Designing an antibody Fv against CutA from Euryhalocaulis

An aspartate sat in a loop between a tyrosine and a valine, a negative charge among ring-shaped and hydrophobic side chains. It marked the site approached here on the divalent-cation tolerance protein CutA from Euryhalocaulis, together with neighbouring strands and a helix. All structures and binding effects below were computed, and none was measured in a laboratory.

Target sequence: MSEHRLIYSTWPDAEAAEAAARTVIAEKLAGCANILPGAVSVFQWEGKTMRDPECIMLFKTTAGSAETLIRRLAGLHPYDVPALSAIPLDEAASHAPYLAWLDESCGA

Starting Fv: VH: EVQLVESGGGLIQPGGSLRLSCAASGLDFKYTTLSWVRQAPGKGLEWVSVIYPKRGTYYADSVKGRFTISRDNSKNTLYLQMNSLRAEDTAVYYCARLKDNFMSWGQGTLVTVSS VL: DIQMTQSPSSLSASVGDRVTITCQASQDIRYYLNWYQQKPGKAPKLLIYDASFLQTGVPSRFSGSGSGTDFTFTISSLQPEDIATYYCQQYYSLVRTFGQGTRLEIK

Co-folded model of the target and the binder:
């Protein structure tokens, strides 16, 4: 059973992403957030194929914090139905000192 | 402060059409999920339709094919086009923002369908 | 569509009583369930979100519990102002649906 999560998310811009990241890091809901500007999202809307510029943000956290983190991010997010996807980390293959650092960085 | 104000209700004959409007303020309209919810006199709440920005529109089976939800971002206004109205469509129609940990409702507009 | 079934449809209780209302979903909806209070002539008010979290400004006598398909709403000590109809509502799916409501009256 995985004890650590990568949270994939998309944001309208880097300013919104960084504001949310600063909040949840300060609240110890994640150890780190990586902000990747320059994404283009392609999707169907009203019968048309749309493209929007977006920012991807990746959070590194623990299984114990992930649900609280996702709820907190949903409340901070400018979208009402944002992409917030939890991906389990492979415990055996991941770098153990980094996972231990996540355990120290997250917690109620 | 989020405000939602419905209008366009009234008395209409079966088979007729009405368009409801919901003027929204105090929210980021283009990212906001908005719904129509109705309540027949003395009855419970019935979800009617929702528009998720960039995700799609969805309808209750009871209105599918007859009602169309739409929005105009330049006017911060949600619409419900109601066609082929039936007596069972008689209700107060609410515009609502339905988010995970927050909800705002308008005061409602009455639609009465009778001959 | 996910069907939401509330029990009971109505109930009467005395001030100070513990009141329990249940809601059953036709499929697993995890925690994506809200509880609303509607007083006559007014729009519904959110009381409990995500099955168990109290909305800001809501008295602590209100609570919710459950996950999956079975959910419980409780008023620990009924007050006169709690006369209302209570609704559960799922938002697990994009087609959001309400329970049929529970009318609560004071004896």
């Amino acid at each position: 059973m995985s004890e650590h999560r990568l949270i994939y998310s998309t944001w309208p811009d880097a300013e919104a992403a960084e504001a949310a990241a600063r909040t949840v890091i300060a609240e110890k809901l994640a150890g780190c957030a990586n902000i990747l500007p320059g994404a283009v999202s392609v999707f169907q809307w009203e019968g048309k194929t749309m493209r929007d510029p977006e920012c991807i943000m990746l959070f590194k956290t623990t299984a114990g914090s992930a649900e609280t983190l996702i709820r907190r991010l949903a409340g901070l997010h400018p979208y009402d139905v944002p992409a917030l996807s939890a991906i389990p980390l492979d415990e055996a293959a991941s770098h153990a000192p980094y996972l231990a650092w996540l355990d120290e960085s997250c917690g109620a | 402060e989020v405000q939602l104000v419905e209008s366009g209700g009234g008395l209409i004959q079966p088979g007729g059409s009405l368009r409801l409007s919901c003027a929204a303020s105090g929210l980021d309209f283009k990212y906001t999920t908005l719904s129509w919810v109705r309540q027949a006199p003395g009855k419970g709440l019935e979800w009617v339709s929702v528009i998720y920005p960039k995700r799609g529109t969805y309808y209750a089976d009871s209105v599918k094919g007859r009602f169309t939800i739409s929005r105009d971002n330049s006017k911060n206004t949600l619409y419900l086009q109601m066609n082929s109205l039936r007596a069972e469509d008689t209700a107060v129609y609410y515009c609502a923002r339905l988010k995970d940990n927050f909800m705002s409702w308008g005061q409602g507009t009455l639609v009465t369908v009778s001959s | 569509d996910i069907q939401m079934t509330q029990s009971p449809s109505s109930l009467s209780a005395s001030v100070g009583d513990r009141v329990t209302i249940t809601c059953q979903a036709s499929q697993d909806i995890r925690y994506y369930l809200n509880w609303y209070q509607q007083k006559p002539g007014k729009a519904p008010k959110l009381l409990i979100y995500d099955a168990s979290f109290l909305q800001t400004g809501v008295p602590s006598r209100f609570s919710g519990s459950g996950s999956g398909t079975d959910f419980t709403f409780t008023i620990s000590s009924l007050q006169p102002e709690d006369i209302a109809t209570y609704y559960c509502q799922q938002y697990y799916s994009l087609v959001r649906t309400f329970g049929q409501g529970t009318r609560l009256e004071i004896k």

The prefixes H: and L: mark the binder's heavy and light chains, and residues without a prefix belong to the target. Numbering runs sequentially along each chain and follows no antibody scheme. Each mutant was made from, and compared with, the best design so far, called the reference.

Mutant 1. H:Y31G/H:R55N changed two heavy-chain loops. In CDR-H1, H:Tyr31 lay against Pro78 and Tyr79 and shared a backbone hydrogen bond with Asp80, the loop aspartate. In CDR-H2, H:Arg55 hydrogen-bonded to the backbone of Val81. With both changes, predicted binding dropped, and the mutant could not be placed reliably. Glycine offers no ring to pack and asparagine has less reach than arginine, so either could have contributed.

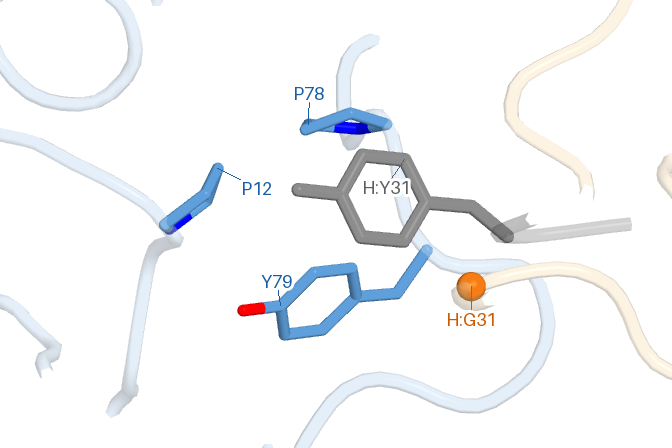
H:Y31G beside Pro12, Pro78 and Tyr79, with the old side chain gray, the new one orange and target residues blue, as in all close-ups. In every panel, a dashed line is a polar contact in that particular model; the text follows the consensus of the predictions, so the two can differ.

Mutant 2. H:K54F replaced a CDR-H2 lysine that packed against Phe43 and formed a salt bridge with Asp52. The mutant was predicted to bind less strongly than the reference. Its pose was uncertain, but the chemistry suggested a reason: lysine can lay its hydrocarbon stem on a ring while its charged tip meets an acid, and phenylalanine can do only the packing.

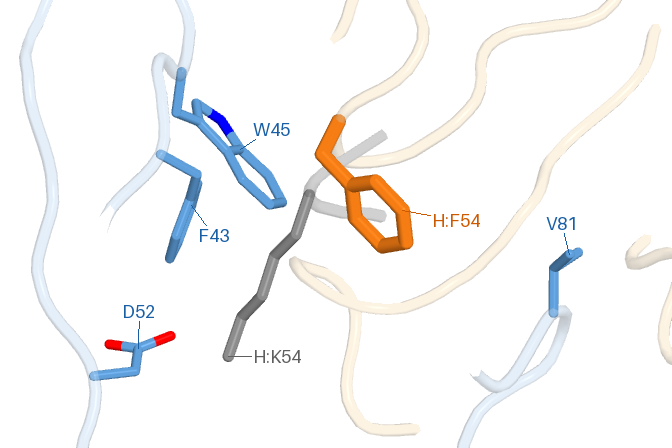
H:K54F with Phe43, Trp45, Asp52 and Val81.

Mutant 3. L:Y31N altered the CDR-L1 tyrosine that rested on the helix residues Glu67 and Arg71. The change was predicted to reduce affinity sharply, and no dependable pose emerged. A broad ring can cover the stems of long charged side chains, and the small, polar asparagine probably could not.

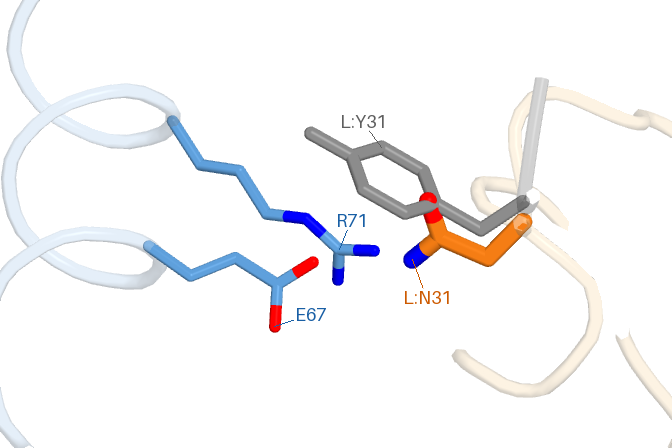
L:Y31N, overlaid on the earlier design's pose, with Glu67 and Arg71.

Mutant 4. L:D50Y exchanged a CDR-L2 aspartate that packed against Arg71 and paired with its charge. The modelled complex held less tightly than the reference, and its geometry was unresolved. Tyrosine can stack on arginine, but here that apparently did not make up for losing a compact, negative partner.

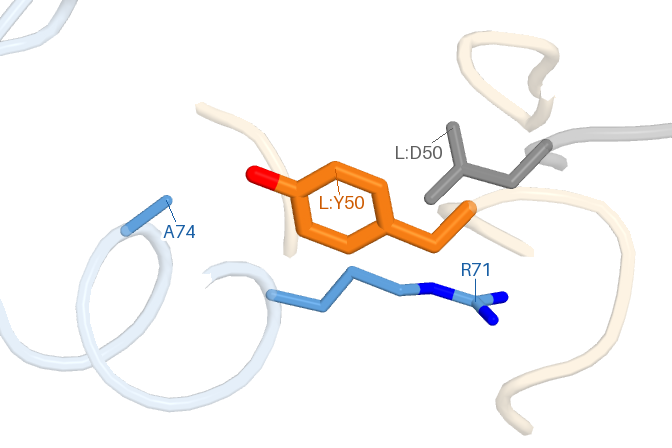
L:D50Y near Arg71 and Ala74.

Mutant 5. L:F53K put lysine in place of another CDR-L2 residue, a phenylalanine lying against Arg71. In the model, this mutant seemed a weaker binder. Its contacts could not be read with confidence, though trading a flat ring for a positive charge beside an arginine would plausibly cost packing and add repulsion.

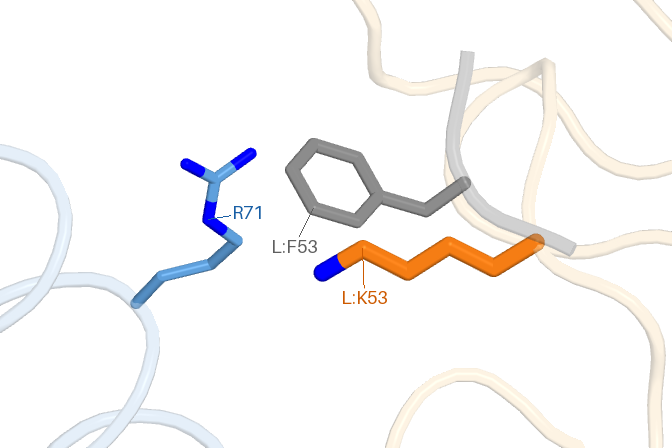
L:F53K beside Arg71.

Mutant 6. H:G56R added a long, charged side chain to CDR-H2, where glycine had only grazed Trp45. The mutant was expected to lose affinity, and it found no trustworthy placement. Arginine may have been too bulky, or the loop may have needed a backbone shape that glycine adopts most easily.

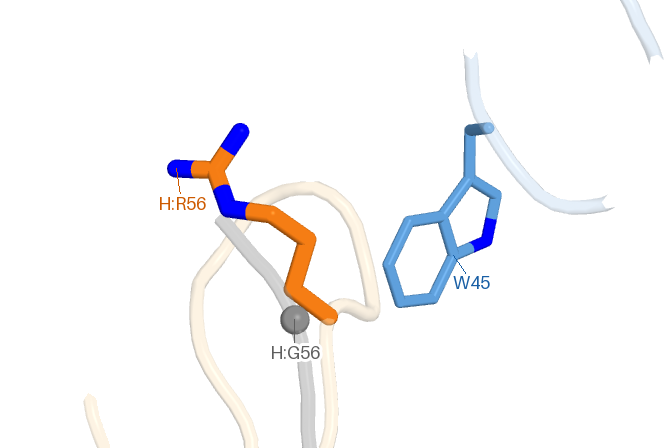
H:G56R next to Trp45.

Mutant 7. L:D50P/L:F53W replaced both the aspartate and the phenylalanine that met Arg71 from CDR-L2. Computed binding fell, leaving no clear pose. Proline removed the charge and constrained the backbone, while tryptophan needed more room, and the effects could not be separated. The starting design remained the reference.

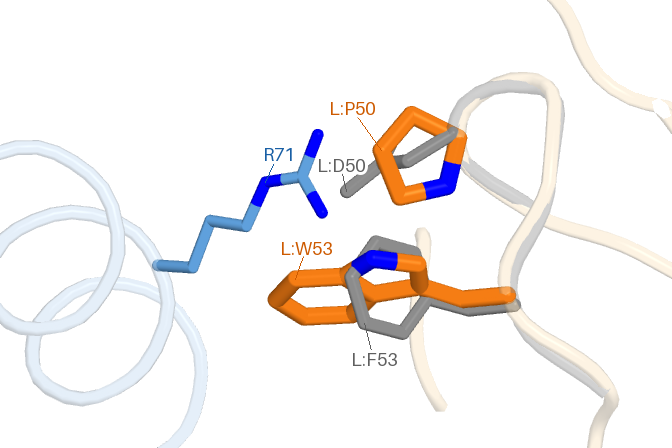
L:D50P/L:F53W, superimposed on the earlier design's pose, with Arg71.

Mutant 8. H:Y31W/H:G56M enlarged both the ring that lay on Pro78 and Tyr79 and the glycine at the edge of Trp45. This pair was predicted to bind far less strongly than the reference. With no reliable structure to inspect, crowding at either position was only a guess, although a loss at H:56 would have matched mutant 6.

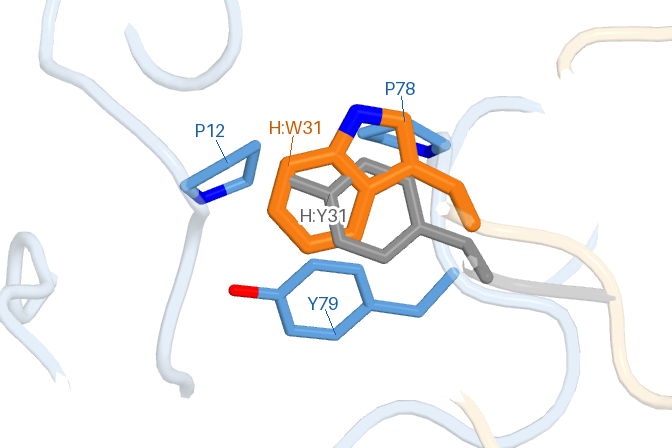
H:Y31W with Pro12, Pro78 and Tyr79.

Mutant 9. H:R55L/H:D100N removed two charges: the arginine that hydrogen-bonded to the Val81 backbone, and a CDR-H3 aspartate that brushed Ala74. Together they were predicted to enhance affinity. H:Leu55 now packed on Val81, while H:Asn100 made only glancing contact with Gly75. Leucine against valine is a natural hydrophobic match and may have outweighed the lost hydrogen bond, but neither change was tested alone. Both were carried into the new reference.

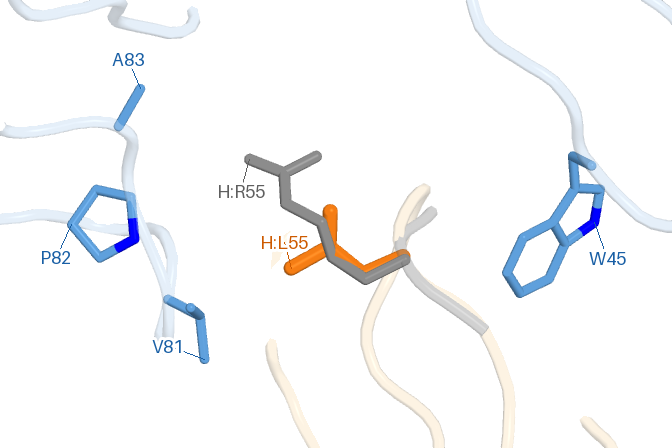
H:R55L among Trp45, Val81, Pro82 and Ala83.

Mutant 10. H:M103A shortened a CDR-H3 methionine that had no lasting contact with the target. The resulting complex was computed to bind more tightly than the reference. Alanine made no steady contact either, so contacts did not explain the gain; an indirect effect on the loop's shape was possible. The change was kept, and this mutant became the reference.

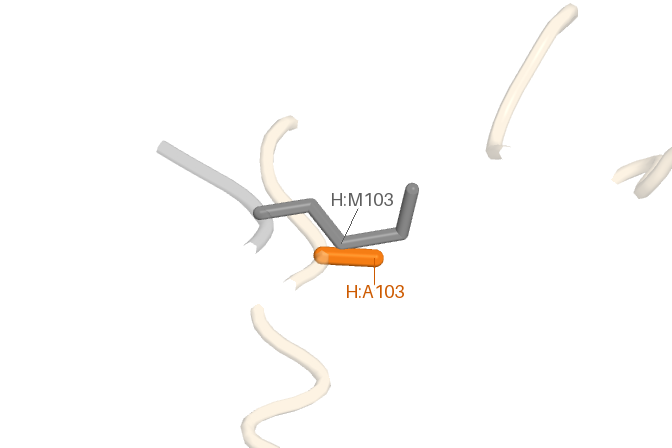
H:M103A, with no target residue near enough to be drawn.

Mutant 11. H:Y31K/L:Y31V replaced a tyrosine in each chain. In the current reference, H:Tyr31 packed on Pro12 and Tyr79, and L:Tyr31 on Glu67 and Arg71. The model made this mutant look a much weaker binder. Lysine only skimmed Pro12 and Tyr79, and valine hardly reached Arg71. L:Asp50 gained packing on Arg71, but H:Lys99 lost its packing on Gly75. Neither replacement seemed able to cover the surface that a tyrosine ring had, consistent with the earlier losses at these positions.

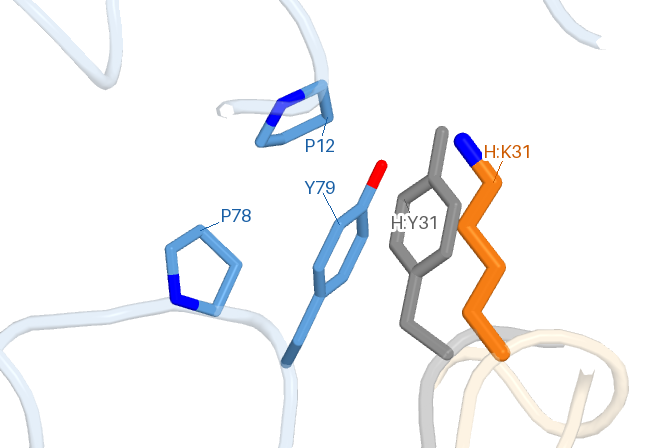
H:Y31K facing Pro12, Pro78 and Tyr79.

Mutant 12. H:L55F/L:R30K changed the leucine on Val81 and a CDR-L1 arginine that formed a salt bridge with Glu67 in the reference. The mutant was expected to lose a great deal of affinity. Phenylalanine still packed on Val81, but lysine scarcely touched Glu67. Packing was also lost between H:Ile51 and Trp45, H:Lys99 and Gly75, and H:Asn100 and Ala74. Lysine kept the charge without arginine's reach, and the larger ring may have shifted the heavy chain; either could have mattered.

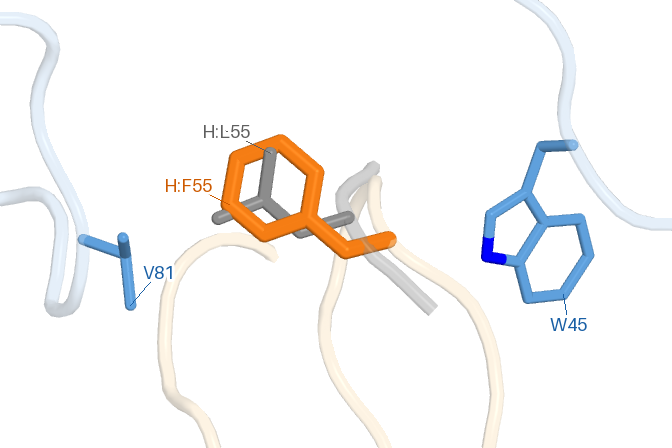
H:L55F with Trp45 and Val81.

Mutant 13. L:D50N swapped an acid for its amide at a position whose backbone, in this reference, hydrogen-bonded to Arg71. Predicted binding dropped steeply. Asparagine kept only a faint contact with Arg71, and H:Lys99 came away from Gly75. Because the two side chains are nearly the same size, charge was the likeliest explanation: it may have held the loop near the arginine even without a direct salt bridge. The tyrosine and proline tried here had also lacked that charge.

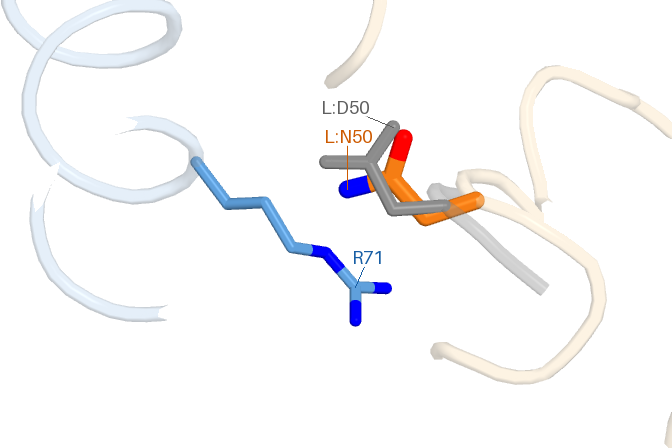
L:D50N beside Arg71.

Mutant 14. H:G56R was tried again, now in the reference carrying the changes from mutants 9 and 10, where the glycine still just brushed Trp45. It was predicted to bind far less strongly than that reference, and its position on the target was again uncertain. The neighbouring leucine had apparently done nothing to make a large side chain acceptable here.

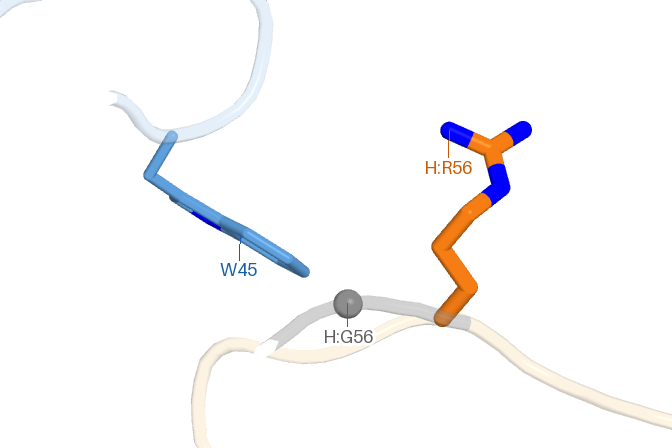
H:G56R in the updated design, with Trp45.

Mutant 15. H:Y52E/L:F53W altered the CDR-H2 tyrosine packed on Val81 and the phenylalanine packed on Arg71. The combination was predicted to reduce affinity greatly and gave no credible pose. Glutamate would be a poor partner for valine, especially with Asp80 nearby. Tryptophan at L:53 had also appeared in mutant 7, but it was never tested alone, so its share of the loss stayed unknown.

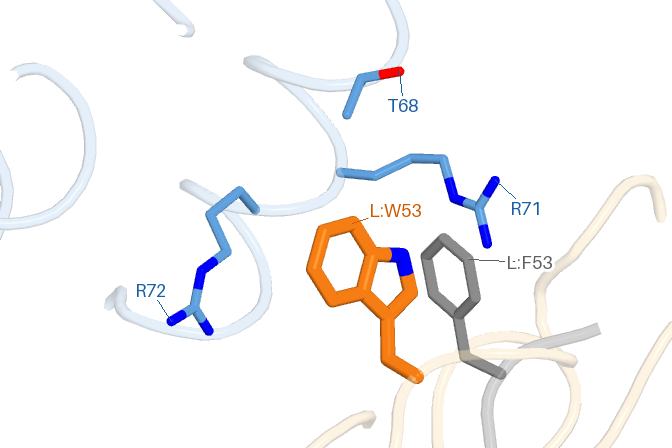
L:F53W with Thr68, Arg71 and Arg72.

Mutant 16. H:D28N/H:P53H changed a CDR-H1 aspartate with no steady target contact and a CDR-H2 proline that lightly touched Trp45. The modelled complex bound more tightly than the reference. H:Asn28 stayed out of contact, while H:His53 packed on Tyr79. H:Tyr31 regained its backbone hydrogen bond with Asp80, H:Lys54 hydrogen-bonded to Ser41, and the framework residue H:Arg71 packed on Trp45. Meanwhile H:Lys99 and H:Asn100 lost their packing on Gly75 and Ala74. The new ring contact and a resettled heavy chain could explain the gain, though removing the acid may also have helped. Both changes entered the reference.

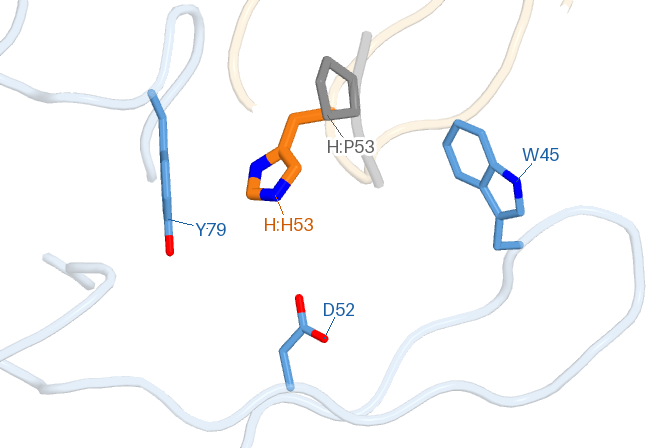
H:P53H with Trp45, Asp52 and Tyr79.

Mutant 17. H:F102S replaced a CDR-H3 phenylalanine that made no persistent contact with the target. The mutant was expected to keep about the same affinity. Serine did not engage the target either, suggesting that the ring had contributed little to binding. The reference was left unchanged.

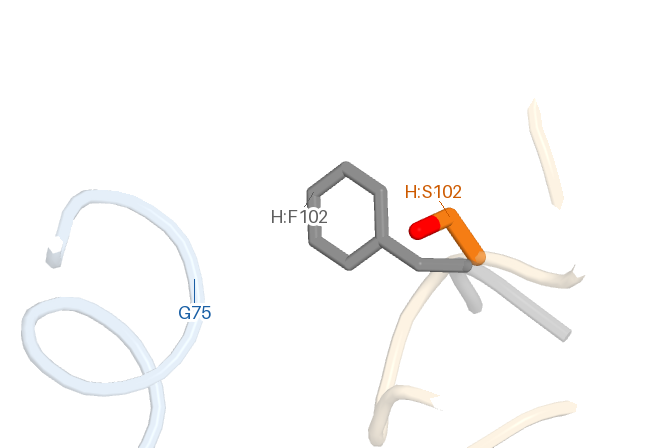
H:F102S near Gly75.

The best design overall was mutant 16, which carried H:D28N/H:P53H/H:R55L/H:D100N/H:M103A and an unchanged light chain. It was predicted to bind far better than the starting design, although its modelled interface was only moderately confident.

Final Fv: VH: EVQLVESGGGLIQPGGSLRLSCAASGLNFKYTTLSWVRQAPGKGLEWVSVIYHKLGTYYADSVKGRFTISRDNSKNTLYLQMNSLRAEDTAVYYCARLKNNFASWGQGTLVTVSS VL: DIQMTQSPSSLSASVGDRVTITCQASQDIRYYLNWYQQKPGKAPKLLIYDASFLQTGVPSRFSGSGSGTDFTFTISSLQPEDIATYYCQQYYSLVRTFGQGTRLEIK

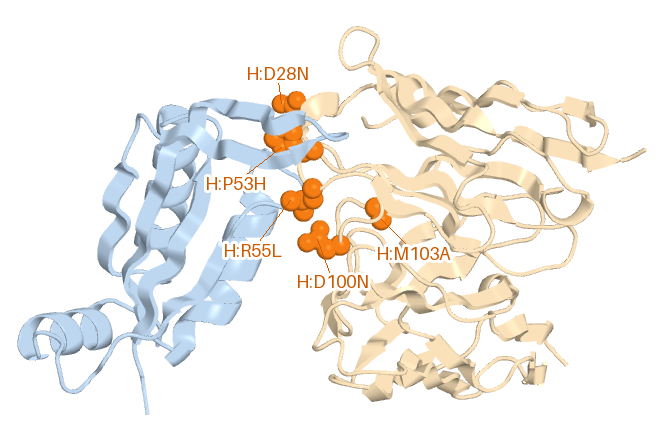
The whole final complex, with the target pale blue, the binder pale orange and the side chains that differ from the start as orange spheres.

Around Asp80, the predictions favored positive charge set among rings and hydrophobic side chains. H:Arg97 and H:Lys99 met the aspartate, along with H:Thr32, H:Thr33 and the backbone of H:Tyr31, though these CDR-H3 and threonine contacts were never tested by mutation. Pro12, Pro78 and Tyr79 were covered by H:Tyr31, with H:His53 also on Tyr79, and Val81 by H:Tyr52 and H:Leu55. Those preferences came from paired changes and were therefore less certain.

On the strands, the predictions favored lysine at H:54, which packed on Phe43 and reached Ser41, Asp52 and Glu54. Trp45 was met by H:Ile51 and H:Arg71, with glycine retained at H:56. On the helix, the favored arrangement kept rings at L:31 and L:53 against Arg71, an acid nearby at L:50, and arginine at L:30 for Glu67. Away from the contacts, alanine was preferred to methionine at H:103.

The predictions argued against shrinking L:Tyr31, neutralizing L:Asp50, placing a positive charge at L:53, trading H:Lys54 for a hydrophobic ring, or adding a large side chain at H:56.